Designing a minibinder against the ADP-ribose pyrophosphatase YjhB

The target was YjhB, a NUDIX-family ADP-ribose pyrophosphatase from Actinomycetes. Its site combined strands and helices with loops bearing acidic and nonpolar side chains. All structures and changes in binding described here were predicted, not measured.

Target sequence: MSTRANPTVDVCVLLTREDGRVLLGQRTGTGFADGQFGIPGGHLEEGESVAQGAARELKEEVGVFIDPADLECAHVAHHRNDQGQTRIGFFFTTTRWQGTPTNMEPDLCSGLSWVNPADLSTNTIPYIATIIDRIRSGEVFSVHGWDGAH

Starting binder, 69 residues: MSEFIRELKEILRSLWERKQAGEKLTEKEEKEYNFLKKELSDYKGGLSNGPIEEVLKRKWKEFKEKLKQ

Modelled complex:
Amino acid sequence: MSTRANPTVDVCVLLTREDGRVLLGQRTGTGFADGQFGIPGGHLEEGESVAQGAARELKEEVGVFIDPADLECAHVAHHRNDQGQTRIGFFFTTTRWQGTPTNMEPDLCSGLSWVNPADLSTNTIPYIATIIDRIRSGEVFSVHGWDGAH
Amino acid sequence: MSEFIRELKEILRSLWERKQAGEKLTEKEEKEYNFLKKELSDYKGGLSNGPIEEVLKRKWKEFKEKLKQ
């Protein structure tokens, strides 16, 4: 009997300011990566495209409106964590949105910060720092946790 | 957003707001707050190590049954 893959799909957006800084959110909780910075985003939901989901997550988390047509897909990552969970991440960028980024989830996020993507803080989630470096180098996809890639 | 994840986020937000207002939560409410804060943080941040929704549903059901004692 064959088994079809059923990975989690993540949708994330790097809001990019004209000075080149990108918006990261700082996690707060007792769980994974507490106190570290990550890219705003979440899980793809039923009934939406990846761009629609990314726009929805940014409205929910940072309170901005993004037209999905203004999103550029900068990177796709296929990763398997040390617990065997498989995820496909879509990382979008945009320089266009309406509203001022605001921390809409203060129970899960301690704050938002505009950071220089070439000089990330040491408390940035390592996987996220890798993704940002890949985006900056122009790479369009990567694999992580797949025994040397492939 | 799935109705399940939305429900959990609403519970966490309510507990968080009460704590910010200085309210002392009950022991059961503190356990619920700590569970939700950890699991929803893991759920959202888990590009390398977060639970899928099915795992979270199972954990939530088990957690709620444990609280009934």

The binder's first helix lay against the target's M104–L108 loop, its second met target R27–F32 and H43, and the following loop reached target N81 and R87. This design was the first lead. Below, residues belong to the binder unless marked as the target's.

1. Predicted affinity following K9R/W16Y/K37E/D42Q turned out far lower. No reliable pose emerged, leaving the cause unclear. The changes disturbed both helices, including K9's salt bridge to target E105 and W16's packing against target P106 and D107.

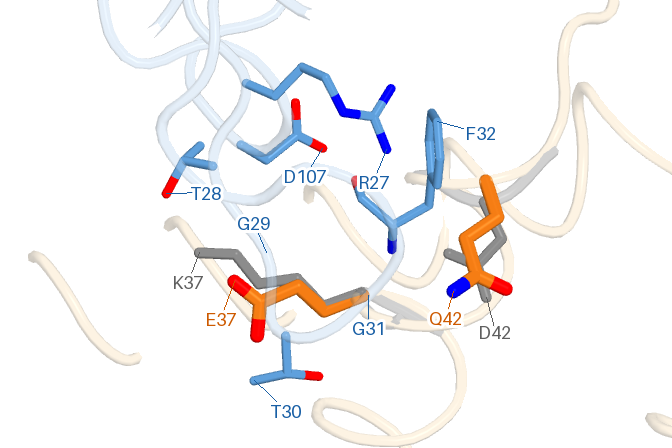
D42Q and K37E overlaid on the earlier pose near target R27–F32, with old side chains gray, new ones orange and target residues blue. In every panel, a dashed line is a polar contact in that particular model; the description keeps to bonds found in a majority of the models.

2. The S41D/Y43F/G45A form was predicted to grip the target less tightly. D41 gained a salt bridge to target R27 but gave up serine's hydrogen bonds there. F43 lost the side-chain hydrogen bond to target H43, and A45 only grazed target R87. D42 and N49 also let go of target F32, so the losses may have outweighed the new charge pair.

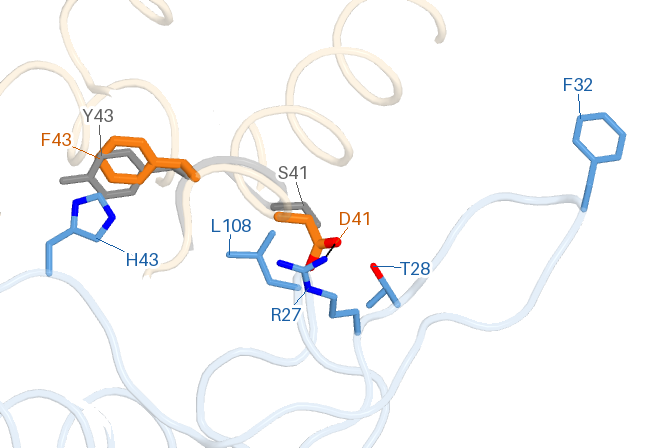
S41D and Y43F with target R27, F32 and H43.

3. K38V/G50F/P51A/I52F brought a large impairment of predicted binding, with no dependable pose. G50 had hydrogen-bonded to target R87 through its backbone, while the others made only glancing contact. Replacing glycine and proline may have reshaped the loop.

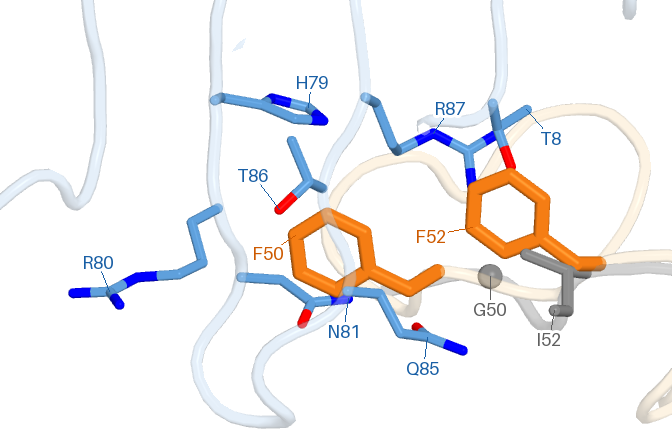
G50F and I52F overlaid on the earlier pose near target T8, Q85 and R87.

4. Relative to the current lead, S2N/L40H/N49L sharply reduced predicted binding and left the pose uncertain. L40 in the second helix had rested against target L108, and N49 against target F32. Polar histidine may suit a leucine partner poorly, but its effect was not isolated.

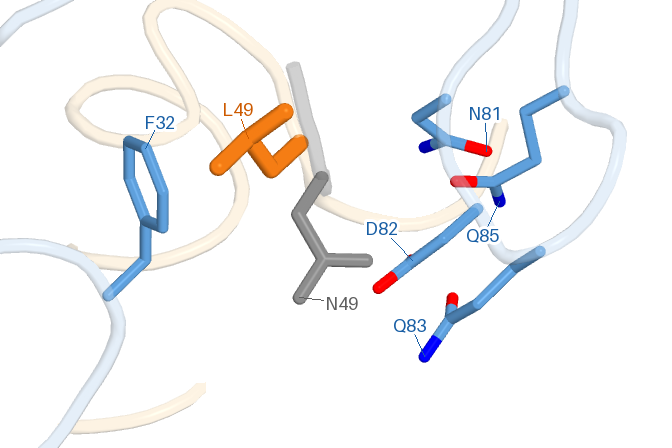
N49L overlaid on the earlier pose near target F32 and N81.

5. The L12Y/K37S/S48R mutant was predicted to bind much less tightly than the current lead, and could not be placed reliably. L12 had nestled against target D107 and L108, where tyrosine might be too bulky. Arginine at 48 might also be repelled by nearby target R87.

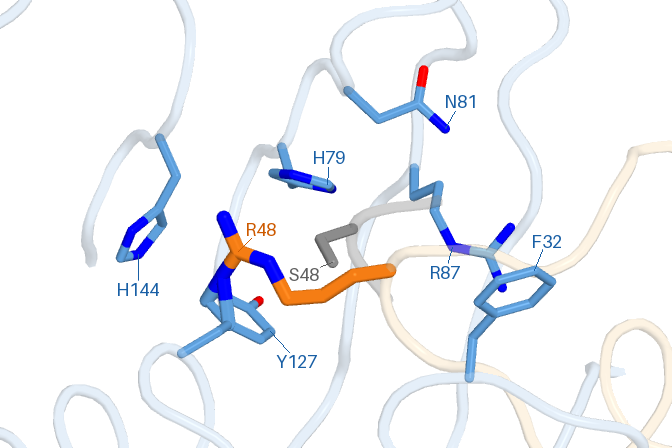
S48R with target H79, N81 and R87.

6. For S48L/I52T, predicted binding was higher. L48 kept the loop's backbone hydrogen bond to target N81 and added packing against target H79 and Y127, while T52 remained as peripheral as isoleucine. Covering those rings with a nonpolar side chain plausibly outweighed contacts lost at target G29 and F32. This mutant became the current lead.

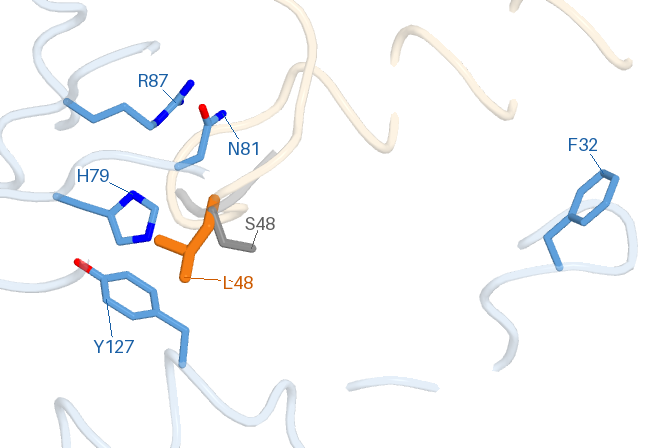
S48L with target H79, N81 and Y127.

7. Computed affinity following R13Y/W16H/K37N turned out far lower, without a trustworthy pose. R13 had formed a salt bridge with target D107 and a hydrogen bond to target M104's backbone. Tyrosine cannot supply that charge, and histidine offers target P106 less surface than tryptophan.

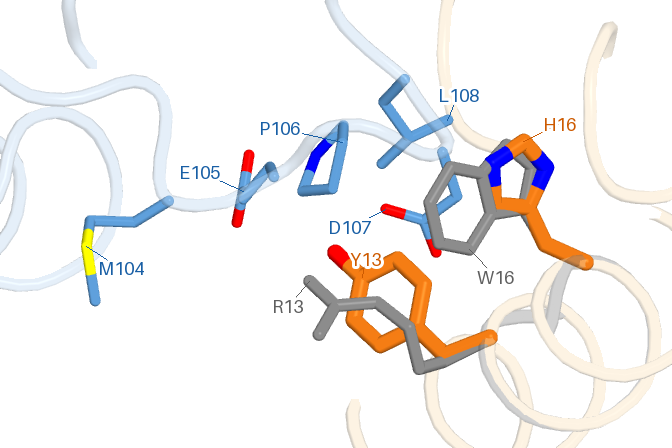
R13Y and W16H overlaid on the earlier pose near target M104–L108.

8. The S14K/L48P/K59E form was expected to grip about as tightly as the current lead, which was retained. P48 kept target H79 and N81 and traded target Y127 for F32, suggesting that another nonpolar residue could serve here. Helical positions 14 and 59 made no lasting target contact before or after.

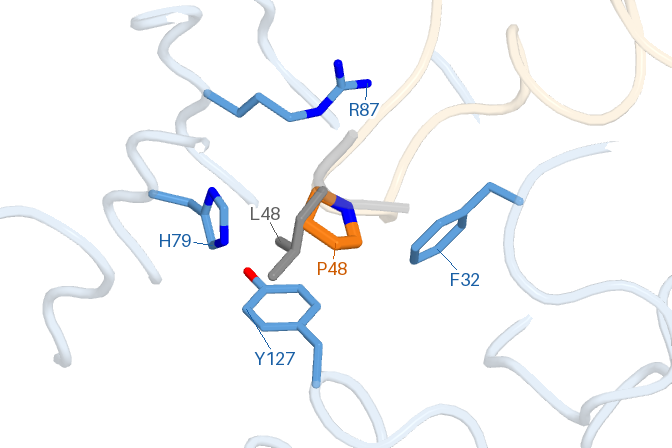
L48P with target F32, H79 and Y127.

9. K9E/K37T/Y43R severely impaired predicted binding, and no convincing pose was found. K9E put a negative charge where lysine had paired with target E105, inviting repulsion. However, K37's hydrogen bond to target T28 and Y43's ring contact with target H43 were also at stake.

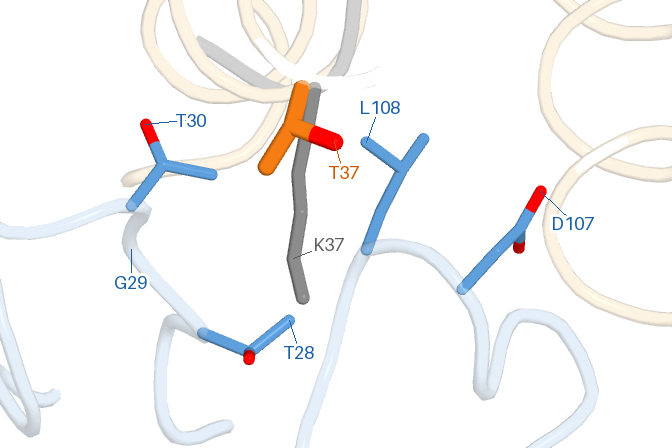
K37T overlaid on the earlier pose near target T28–T30.

10. R13T/D42I/K44E/L47F greatly reduced predicted binding, leaving no credible pose. The changes removed the charges that paired R13 with target D107 and D42 with target R27, and reversed the one facing target E61 and E105. Poorer charge matching was a likely contributor, although L47's contact with target I125 may also have suffered.

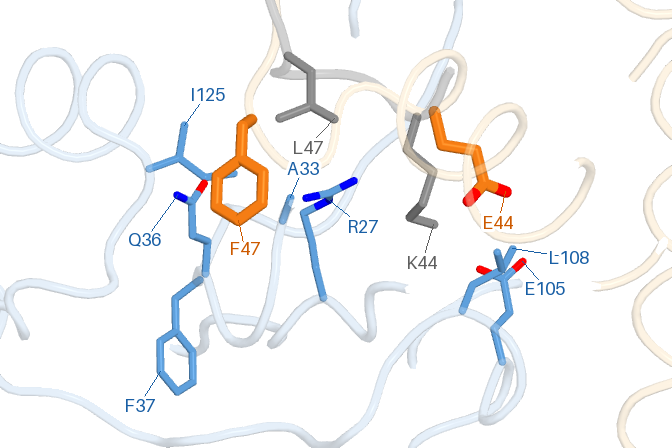
L47F and K44E overlaid on the earlier pose near target E105 and I125.

11. The M1R/S41D/L47N mutant was predicted to bind more tightly and became the current lead. D41 took over D42's salt bridge to target R27, packed against target G29 and hydrogen-bonded to target F32's backbone, whose amide would suit a carboxylate. N47 moved from target I125 to F32. R1 lost methionine's hold on target E45, but R6 formed a salt bridge there. S41D had also appeared in mutant 2, so any benefit seemed to depend on its neighbours.

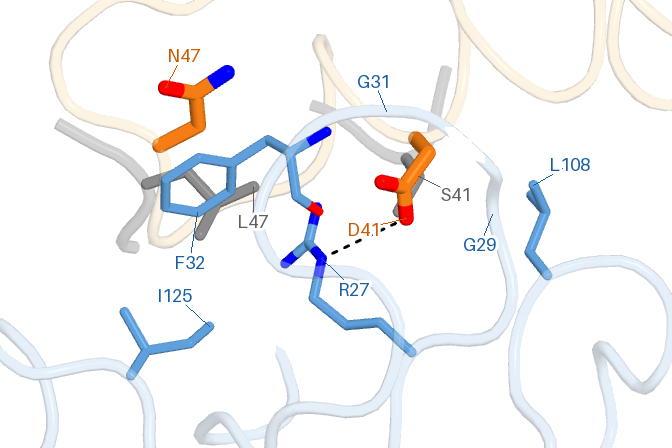
S41D and L47N with target R27, G29, F32 and I125.

12. For Y43L/N49S, predicted binding was much lower. L43 only brushed target H43, losing tyrosine's packing and hydrogen bonds, and the shorter S49 lost asparagine's hydrogen bond to target N81. An aromatic ring at 43 and sufficient reach at 49 may both have mattered.

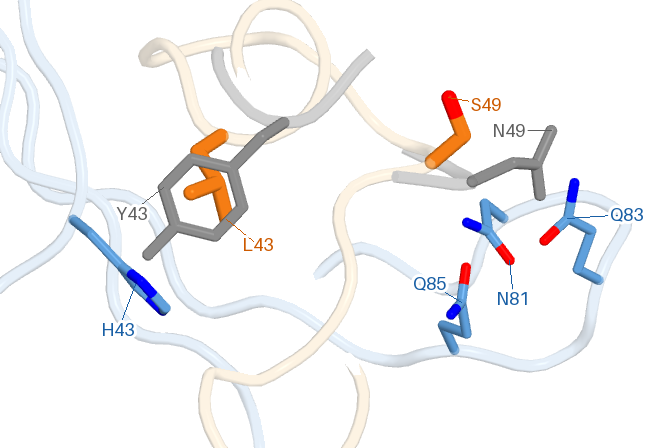
Y43L and N49S with target H43, N81 and Q85.

13. Predicted affinity following S14E/Y43F/G45A/K64R turned out higher, making this the current lead. A45 kept the backbone hydrogen bond to target R27 and added packing against target G41 and G42, where a methyl group could fill a small gap. F43 kept its packing and backbone bond to target H43, so the hydroxyl appeared dispensable. E14 and R64 stayed off the interface. Y43F/G45A had fared differently in mutant 2, perhaps because the loop sat differently there.

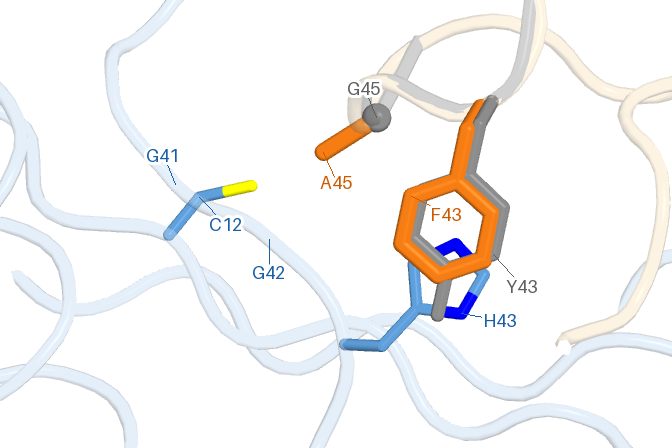
G45A and Y43F with target G41, G42 and H43.

14. The R13K/F43Y form was modelled as gripping less tightly. Y43 regained its side-chain hydrogen bond to target H43, but K13 scarcely reached target D107 and lost arginine's bonds and packing along that loop. Positive charge alone seemed insufficient without arginine's longer reach and flat, hydrogen-bonding tip.

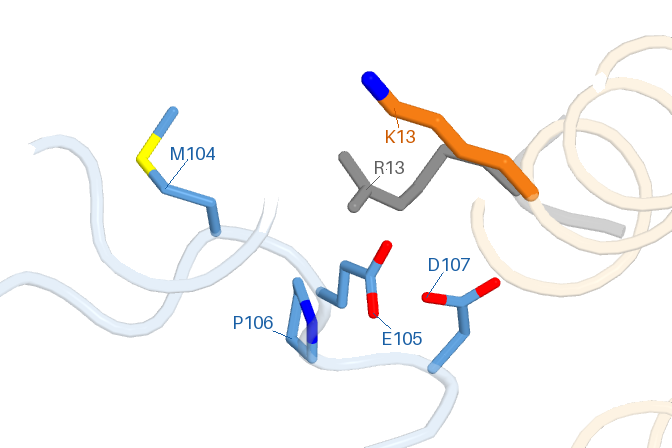
R13K with target M104, P106 and D107.

15. W16T/K38R/N47D heavily impaired predicted binding and gave no reliable pose. Threonine could hardly replace W16's broad contact with target P106 and D107, and D47 introduced a charge where asparagine had lain against target F32. Their effects could not be separated.

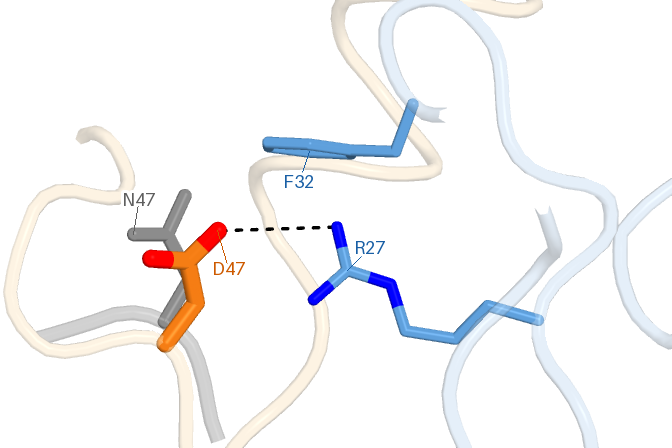
N47D with target R27 and F32.

16. Against the current lead, R6V/N47Q reduced predicted binding by a wide margin. V6, in the first helix, lost arginine's salt bridges to target E45 and E60. Q47 still met target F32 and added R27, so the missing charge seemed the likelier cause, though D41 also slipped off target G31.

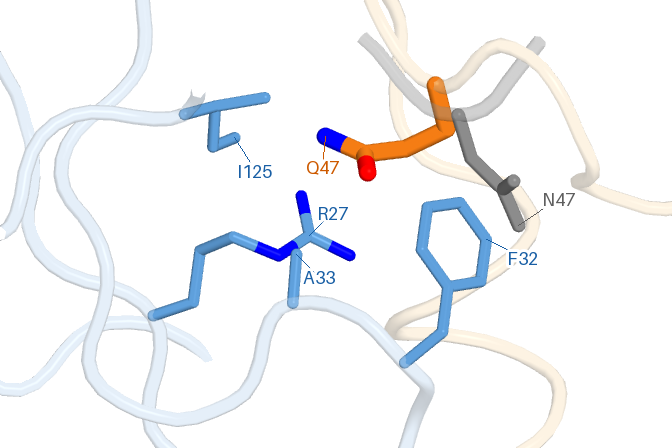
N47Q with target R27 and F32.

17. The K9N/N49E mutant was predicted to bind far less tightly than the current lead, with its pose unresolved. Neutral N9 could not form a salt bridge with target E105, and E49 may have disrupted asparagine's hydrogen bond to target N81.

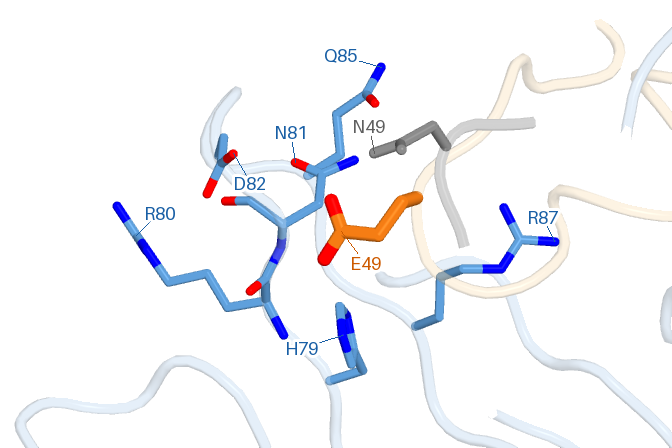
N49E overlaid on the earlier pose near target N81 and D82.

Mutant 13 was the best overall, carrying M1R/S14E/S41D/Y43F/G45A/L47N/S48L/I52T/K64R. It had a confidently modelled interface and was predicted to bind far better than the start.

Final binder: RSEFIRELKEILRELWERKQAGEKLTEKEEKEYNFLKKELDDFKAGNLNGPTEEVLKRKWKEFREKLKQ

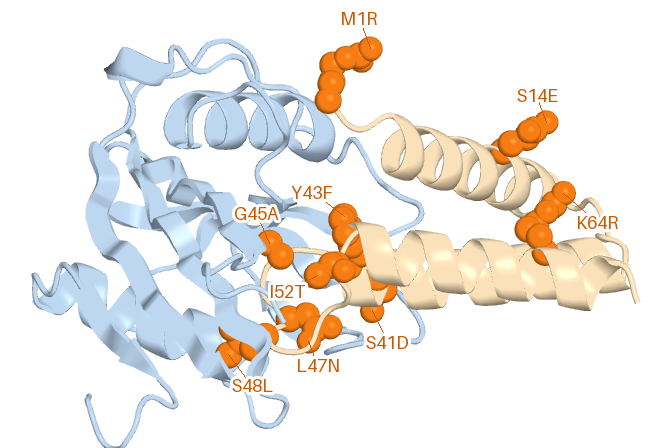
The final complex, with the target pale blue, the binder pale orange and side chains differing from the start as orange spheres.

Because changes always came in groups, individual preferences remain inferences. On the first helix, the predictions favored positive charges facing target acids: R6 for E45 and E60, K9 for E105, and specifically arginine at 13 for D107. K44 also paired with target E105, while L12, W16 and L40 covered target P106–L108.

Further along, they favored aspartate at 41 for target R27 and the nearby backbone, an aromatic ring at 43 for target H43, and alanine at 45 against target G41 and G42, given suitable neighbours. The loop did best with N47 against target F32, a nonpolar residue at 48 against target H79, N49 bonded to target N81, and G50 beside target R87. The predictions argued against removing or reversing the interface's positive charges, shrinking W16, losing the ring at 43, or crowding the loop at 50–52.